A phenylalanine in a loop was the landmark of this site on TnpB, the IS66 family insertion sequence element accessory protein from Steroidobacter. Beside it lay a helix and a strand bearing a tryptophan. The binder was a nanobody (VHH), numbered here sequentially along its chain. None of these binders was made or assayed, so every structure and outcome is a computed prediction.

Target sequence: MMRPGAEVAVYLCVAPVDGRKQAASLALLVEQSLGRNVFEPALYVFTTRRRDRVRILYWERNGLCLWSKRLEQQQFIWPRSAPGETVTMNGRTLNALLDGFDVFSQGHRELEIRRVG

Starting nanobody: QVQLQESGGGLVEAGGSLRLSCLGSGLTDFFELVGWFRQAPGKEREFVASIMLSKDTTNYADSVKGRFTISRDNAKNTVYLQMSSLKPEDTAVYYCAGMPEDSGMVWGQGTQVTVSS

This is the structural model for those sequences.
Amino acid sequence: MMRPGAEVAVYLCVAPVDGRKQAASLALLVEQSLGRNVFEPALYVFTTRRRDRVRILYWERNGLCLWSKRLEQQQFIWPRSAPGETVTMNGRTLNALLDGFDVFSQGHRELEIRRVG
Amino acid sequence: QVQLQESGGGLVEAGGSLRLSCLGSGLTDFFELVGWFRQAPGKEREFVASIMLSKDTTNYADSVKGRFTISRDNAKNTVYLQMSSLKPEDTAVYYCAGMPEDSGMVWGQGTQVTVSS
């Protein structure tokens, strides 16, 4: 099981990616389409068109790692598609997304940010 | 099937230059992303530089920016690492690695670079 630290940099690819792509193909996508260095210490997060699968690509010491989770009867809540766009978050937010929470509701996030005691 | 062979390593004084070569039969046809990594004794292997062969897009580790240049010669199936302003901290075994689309990375055997003070 992958254990991202709460502060790890996470880049989520908004556009769905073909689930048949393997680690090398996803690494090329990071370089070509997202314009980022796949070898940096960060997590790259993808879903498929059905939104029932998340795959996380990252470089670890001497190799590419590809972690995958599939929901059997549910879909992950994903931001609206825009070509080439990424959403930046940290590992804490990623863990909430992986648990099925809606981490992209701007109204909900704005309310939490603006709450005062 | 495709094997990578590094060459050009050696002993050099601080402030000096070396050019490493990574040769592979069919390198430019088989790989889309080629990179250089290095490993000093007792340390983890680290990213140095990469080139996306289709776009000539390059990336560098912060520690080598401005001093190292990655390039390629398609006719010779060779990727180069031009190292300048070398420091003792650059002492390491340097590995060439290539990323094919649908399998794991292919690594060379490494070439030793030693920078004396």

At the start, that residue, the target's Phe39, was surrounded by the binder's Leu33, Phe37, Phe47, Ser50, Met99 and Met105. The target's Trp59 met the binder's Phe37, Met105 and Trp107, while all three CDRs reached the helical stretch from target Ala24 to Gln32. This design was the first template, meaning the best design so far, from which each variant was built and against which it was judged.

The model said L33V+N59Q+S103D+M105L weakened the interface. In the template, Leu33 lay against the target's Glu31 and Phe39, Asn59 hydrogen-bonded to target Glu31, Met105 covered target Phe39 and Trp59, and Ser103 grazed target Ala24. The variant could not be placed reliably, so its contacts were unknown and no single change could be blamed.

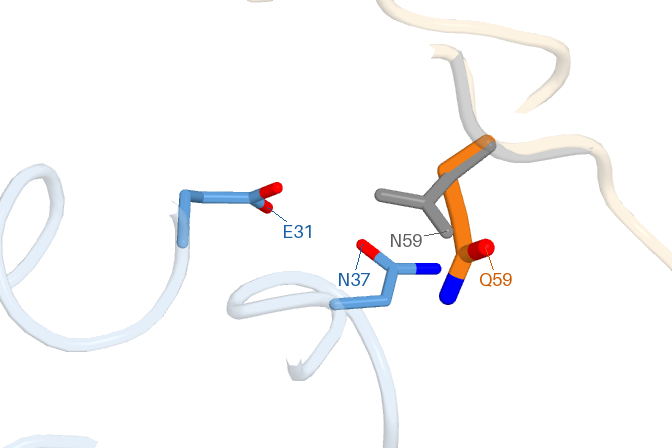
N59Q near target Glu31 and Asn37, with the variant laid onto the earlier design's pose, the old side chain gray, the new one orange and target residues blue. Here and below, any dashes link polar atoms that lie close in one sampled model; the text goes by what most predictions agree on, which may be fewer bonds.

The E32L+N59G variant's engagement with the target likely faded, and its position was also uncertain. Glu32 in CDR1 had rested on the target's Leu28, a reasonable partner for a leucine. Glycine, however, has no side chain to replace the hydrogen bond from CDR2's Asn59 to target Glu31, which may have been the costlier change.

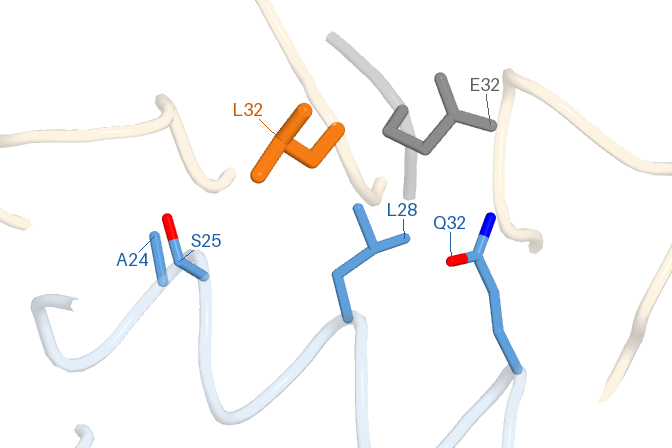
E32L with target Ala24, Ser25, Leu28 and Gln32.

E32V+M52V+T57I+E101K was predicted to strengthen binding greatly, and became the template. Val32 kept the contact with target Leu28, now without a charge against that hydrophobic side chain. Val52 touched target Leu28, Glu31 and Gln32, as methionine had. In CDR2, Ile57 reached target Gln32 where threonine had made no steady contact, and Ser54 gained a hydrogen bond to the same residue. Lys101 in CDR3 gave up the glutamate's contact with target Leu28 and its backbone hydrogen bonds to target Ser25. Compact nonpolar side chains may suit this helix, but the credit belonged to the whole set.

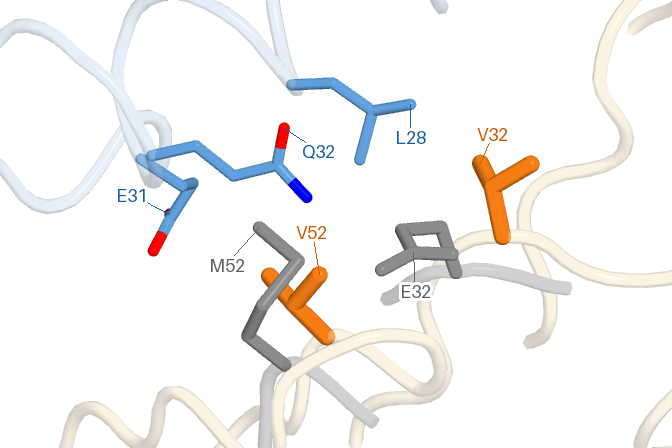
M52V and E32V with target Leu28, Glu31 and Gln32.

According to the model, V32I+K55R left the interface about as strong as before. Ile32 reached the target's Ala24 as well as Leu28, and Arg55 in CDR2 settled against target Gln32, which lysine had only brushed. The added contact brought no clear benefit, and the template stayed.

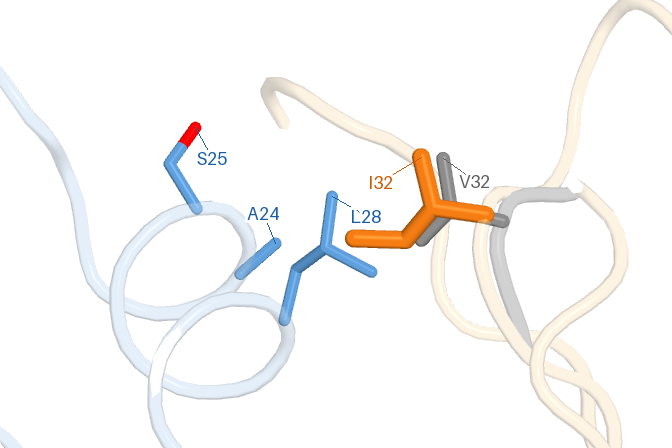
V32I with target Ala24, Ser25 and Leu28.

With S50R+N59H, engagement likely fell sharply, and no dependable pose emerged. Ser50 in CDR2 had sat directly against the target's Phe39, where a long, charged arginine may not fit. Histidine also replaced the Asn59 amide that had bonded to target Glu31, so either change could have been responsible.

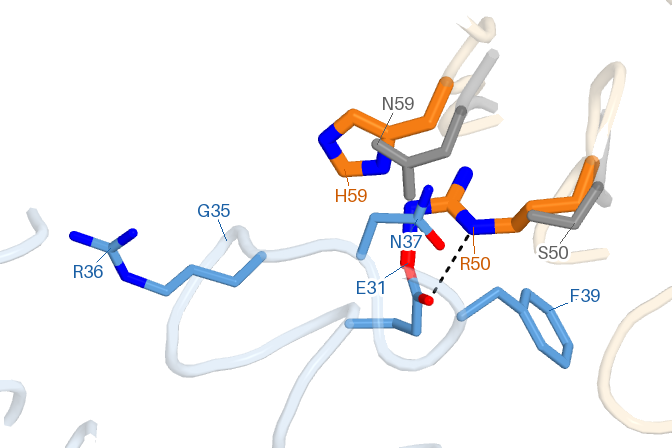
N59H and S50R with target Glu31, Gly35, Arg36, Asn37 and Phe39.

M99I+P100K strengthened predicted binding and was carried forward. In CDR3, Ile99 kept methionine's contacts with the target's Ala24, Phe39 and Leu64 but not Ala27, while Lys100 skimmed target Ala24 just as proline had. Elsewhere, the binder's Ser103 gained hydrogen bonds to the backbone of target Ala23 and Ala24, and Trp107 to that of target Asn62, although Leu33 left target Phe39. Removing the rigid proline, adding a branched neighbor, or both may have let the loop settle differently.

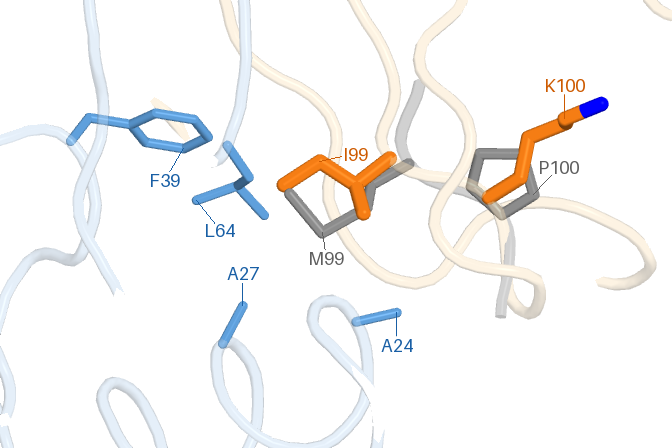
M99I and P100K with target Ala24, Ala27, Phe39 and Leu64.

The model indicated that N59Q+S103F weakened the interface. Gln59 preserved asparagine's hydrogen bond to the target's Glu31 and its contact with target Asn37. Phe103 leaned on target Ala23 but, lacking a hydroxyl, lost serine's bonds to the target backbone. That was the more visible cost, though the longer glutamine could also have contributed.

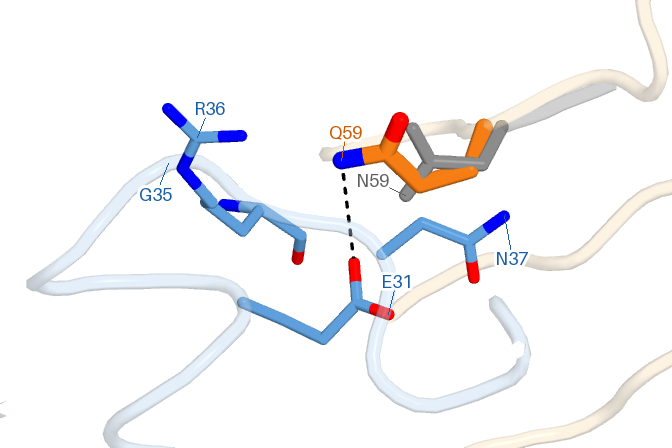
N59Q with target Glu31, Gly35, Arg36 and Asn37.

Engagement of the V52I+S103T variant likely dropped steeply. Val52 touched only the target's Glu31 in this template, whereas Ile52 also reached target Leu28 and Gln32. Thr103 contacted target Ala23 without making serine's backbone hydrogen bonds, despite having a hydroxyl. Each change added just a methyl group, suggesting little spare room at one or both positions.

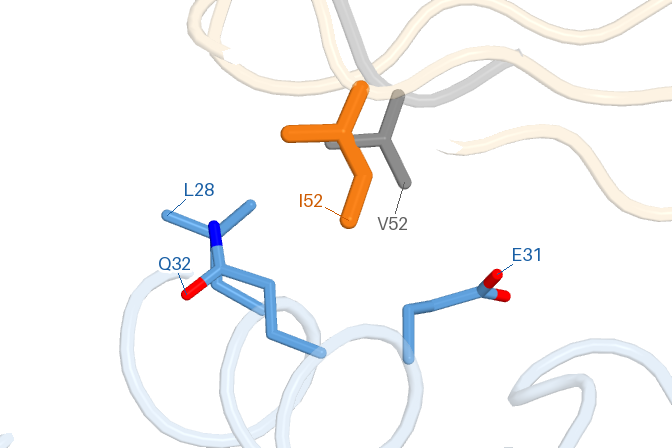
V52I with target Leu28, Glu31 and Gln32.

F30Y+I99L left predicted binding essentially unchanged and was not kept. Position 30 in CDR1 had no steady target contact with either ring. Leu99 held the target's Ala24 and Leu64 but let go of Phe39, which the binder's Leu33 touched again. One hydrophobic contact may have compensated for the other.

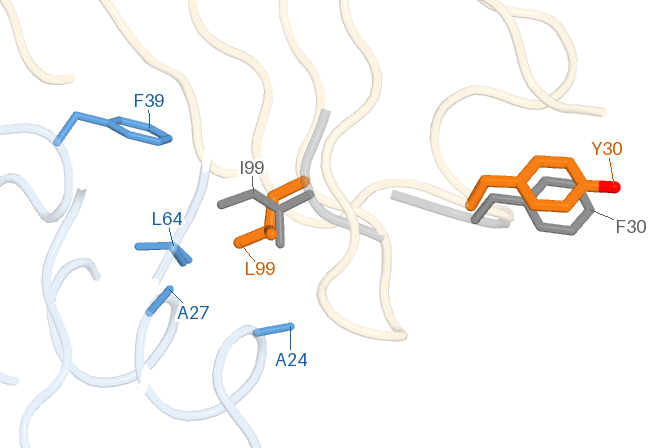
I99L and F30Y with target Ala24, Ala27, Phe39 and Leu64.

In the model, S54Q+K55L left the interface at about the same strength. Gln54 lost serine's hydrogen bond to the target's Gln32, while Leu55 lay against that residue more fully than lysine had, and the binder's Leu33 regained target Phe39. Gains and losses seemed to balance, and the template was retained.

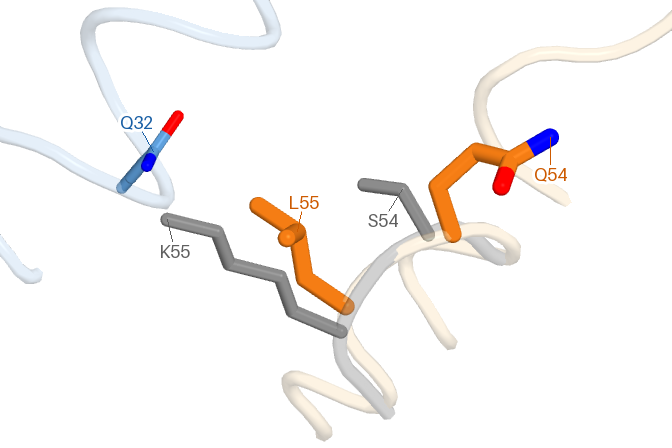
K55L and S54Q with target Gln32.

The S54V+D56G variant's engagement likely intensified, and it became the template. Val54 gave up the hydrogen bond to the target's Gln32, and position 56 had no steady target contact before or after. The only addition was the binder's Ser103 resting against target Ala23, so the contacts did not explain the gain well. Glycine may have eased the turn of CDR2, or losing a negative charge may have helped.

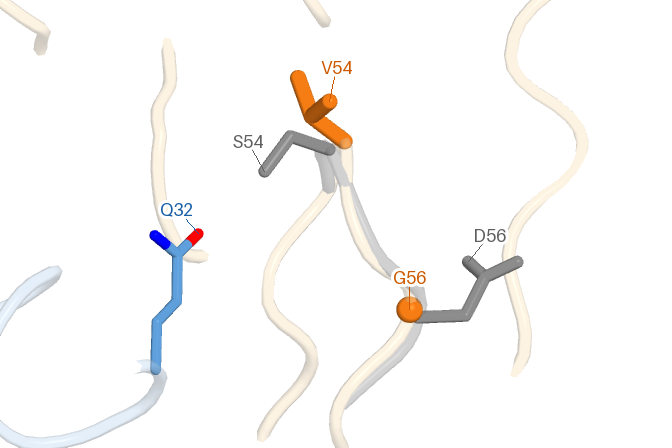
S54V and D56G with target Gln32.

V32I+L33V was predicted to weaken binding greatly. Ile32 shifted from the target's Leu28 to Ala24, and Val33 touched target Phe39 in place of leucine's partners, Ala27 and Glu31. The binder's Ser103 also lost its packing against target Ala23. Since V32I had been tolerated in an earlier pairing, the likelier cause was Val33, too short to reach the helix as leucine did.

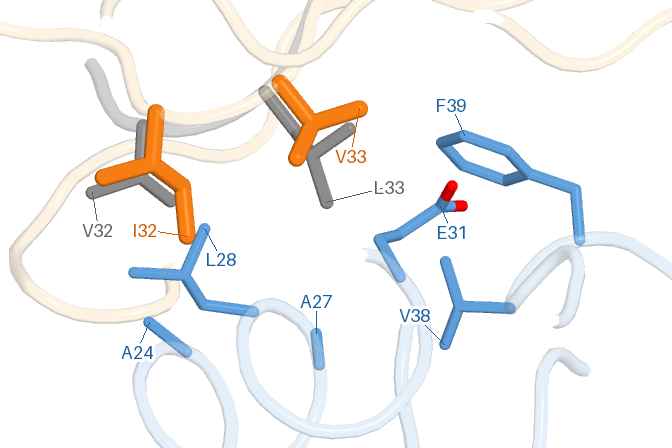
L33V and V32I with target Ala24, Ala27, Leu28, Glu31, Val38 and Phe39.

The model said I57H+K100W left the interface much weaker. His57 lost isoleucine's contact with the target's Gln32 and only grazed target Glu31. Trp100, for all its size, made no more of target Ala24 than lysine had. The lost CDR2 packing was a plausible cause, though the bulky ring might also have disturbed CDR3.

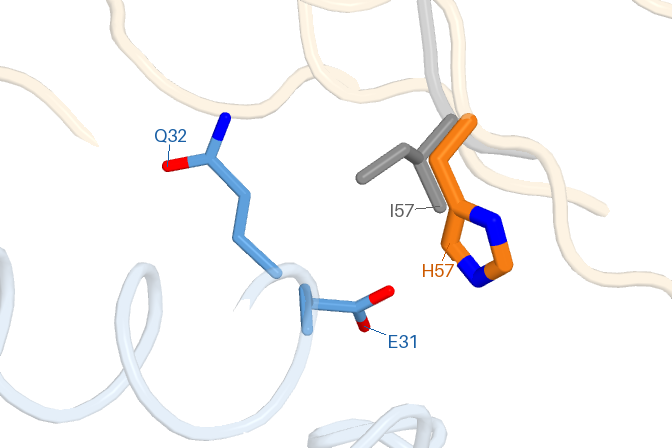
I57H with target Glu31 and Gln32.

For L33T+S103K, engagement likely faded badly, and the variant had no trustworthy placement. Threonine is shorter and more polar than the leucine that had lain on the target's Ala27 and Glu31. Lysine put a long, charged chain where serine had tucked against the backbone of target Ala23 and Ala24. Both plausibly hurt.

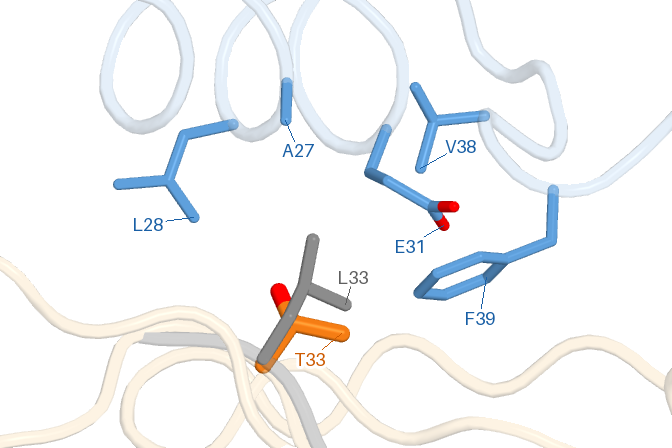
L33T near target Ala27, Leu28, Glu31, Val38 and Phe39, with the variant laid onto the earlier design's pose.

V52L+S103N weakened predicted binding by a wide margin. Asn103 kept the hydrogen bonds to the backbone of target Ala23 and Ala24 and extended to target Gln22, while Leu52 added target Leu28 to valine's partners. However, the binder's Val32 lost target Leu28, and Leu33 traded target Ala27 for Phe39. The larger side chains may have nudged CDR1 away from the helix, and keeping the backbone bonds was not enough.

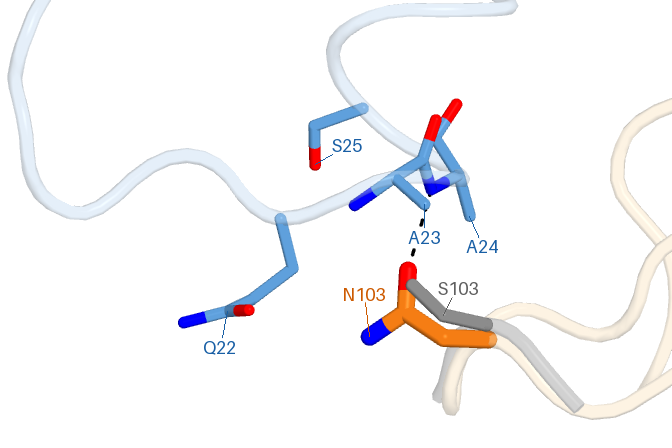
S103N with target Gln22, Ala23, Ala24 and Ser25.

By the model's account, V32T+L33A+I99V+K101R weakened the interface severely, leaving the pose unresolved. Thr32 brought a hydroxyl to the position facing the target's Leu28, while Ala33 and Val99 shortened side chains that had covered target Ala24, Ala27, Glu31, Phe39 and Leu64 between them. Lys101 had been marginal to the interface, so lost hydrophobic packing was the likelier explanation.

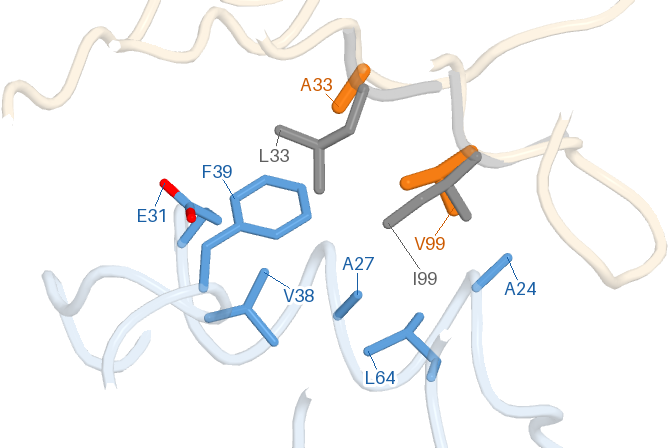
I99V and L33A near target Ala24, Ala27, Glu31, Val38, Phe39 and Leu64, with the variant laid onto the earlier design's pose.

The V52I+I99A variant's engagement likely declined steeply, again without a reliable pose. Alanine could hardly span the target's Ala24, Phe39 and Leu64 as Ile99 had. Ile52, replacing the valine against target Glu31 and Gln32, had also appeared in an earlier large loss, so both changes were suspect.

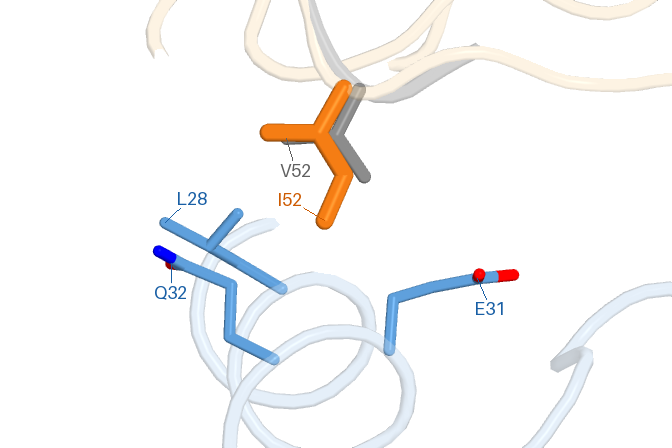
V52I with target Leu28, Glu31 and Gln32.

The best design overall carried E32V+M52V+S54V+D56G+T57I+M99I+P100K+E101K. It was predicted to bind far better than the starting nanobody, and its interface was modelled with confidence.

Final nanobody: QVQLQESGGGLVEAGGSLRLSCLGSGLTDFFVLVGWFRQAPGKEREFVASIVLVKGITNYADSVKGRFTISRDNAKNTVYLQMSSLKPEDTAVYYCAGIKKDSGMVWGQGTQVTVSS

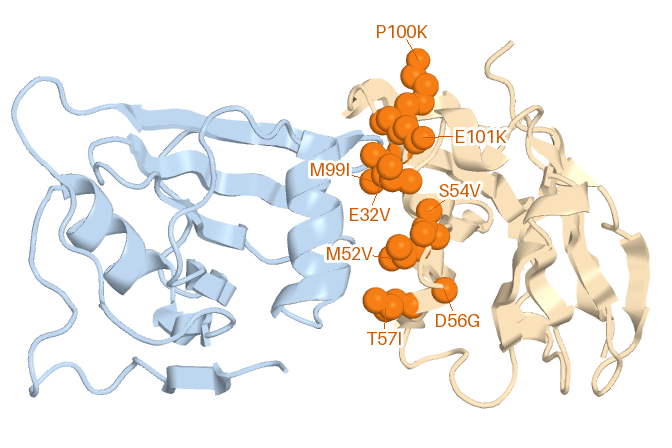
The whole final complex, with the target pale blue, the binder pale orange and the side chains that differ from the start shown as orange spheres.

The predictions favored a close, largely hydrophobic fit, though changes always came in groups and single-position preferences remained inferences. The target's Phe39 and Trp59 were covered by the binder's Phe37, Phe47, Ser50, Met105 and Trp107, with isoleucine or leucine at binder position 99 reaching target Ala24 and Leu64. The target's helix was best served by compact aliphatic side chains: the binder's Val32 on Leu28, Leu33 on Ala27 and Glu31, and Val52 and Ile57 around Gln32. The favored polar partners were small, with binder Ser103 at the backbone of target Ala23 and Ala24 and binder Asn59 at target Glu31. The framework added a salt bridge from Glu44 to target Arg61 and a hydrogen bond from Trp107 to the backbone of target Asn62.

Binder positions 30, 54 and 55 appeared more forgiving, and the best design had glycine at 56 and lysines at 100 and 101. The predictions argued against shortening the binder's Leu33 or Ile99, enlarging Ser50, Val52 or Ser103, and replacing Asn59 or Ile57. Extra contacts alone did not make a better design on this surface.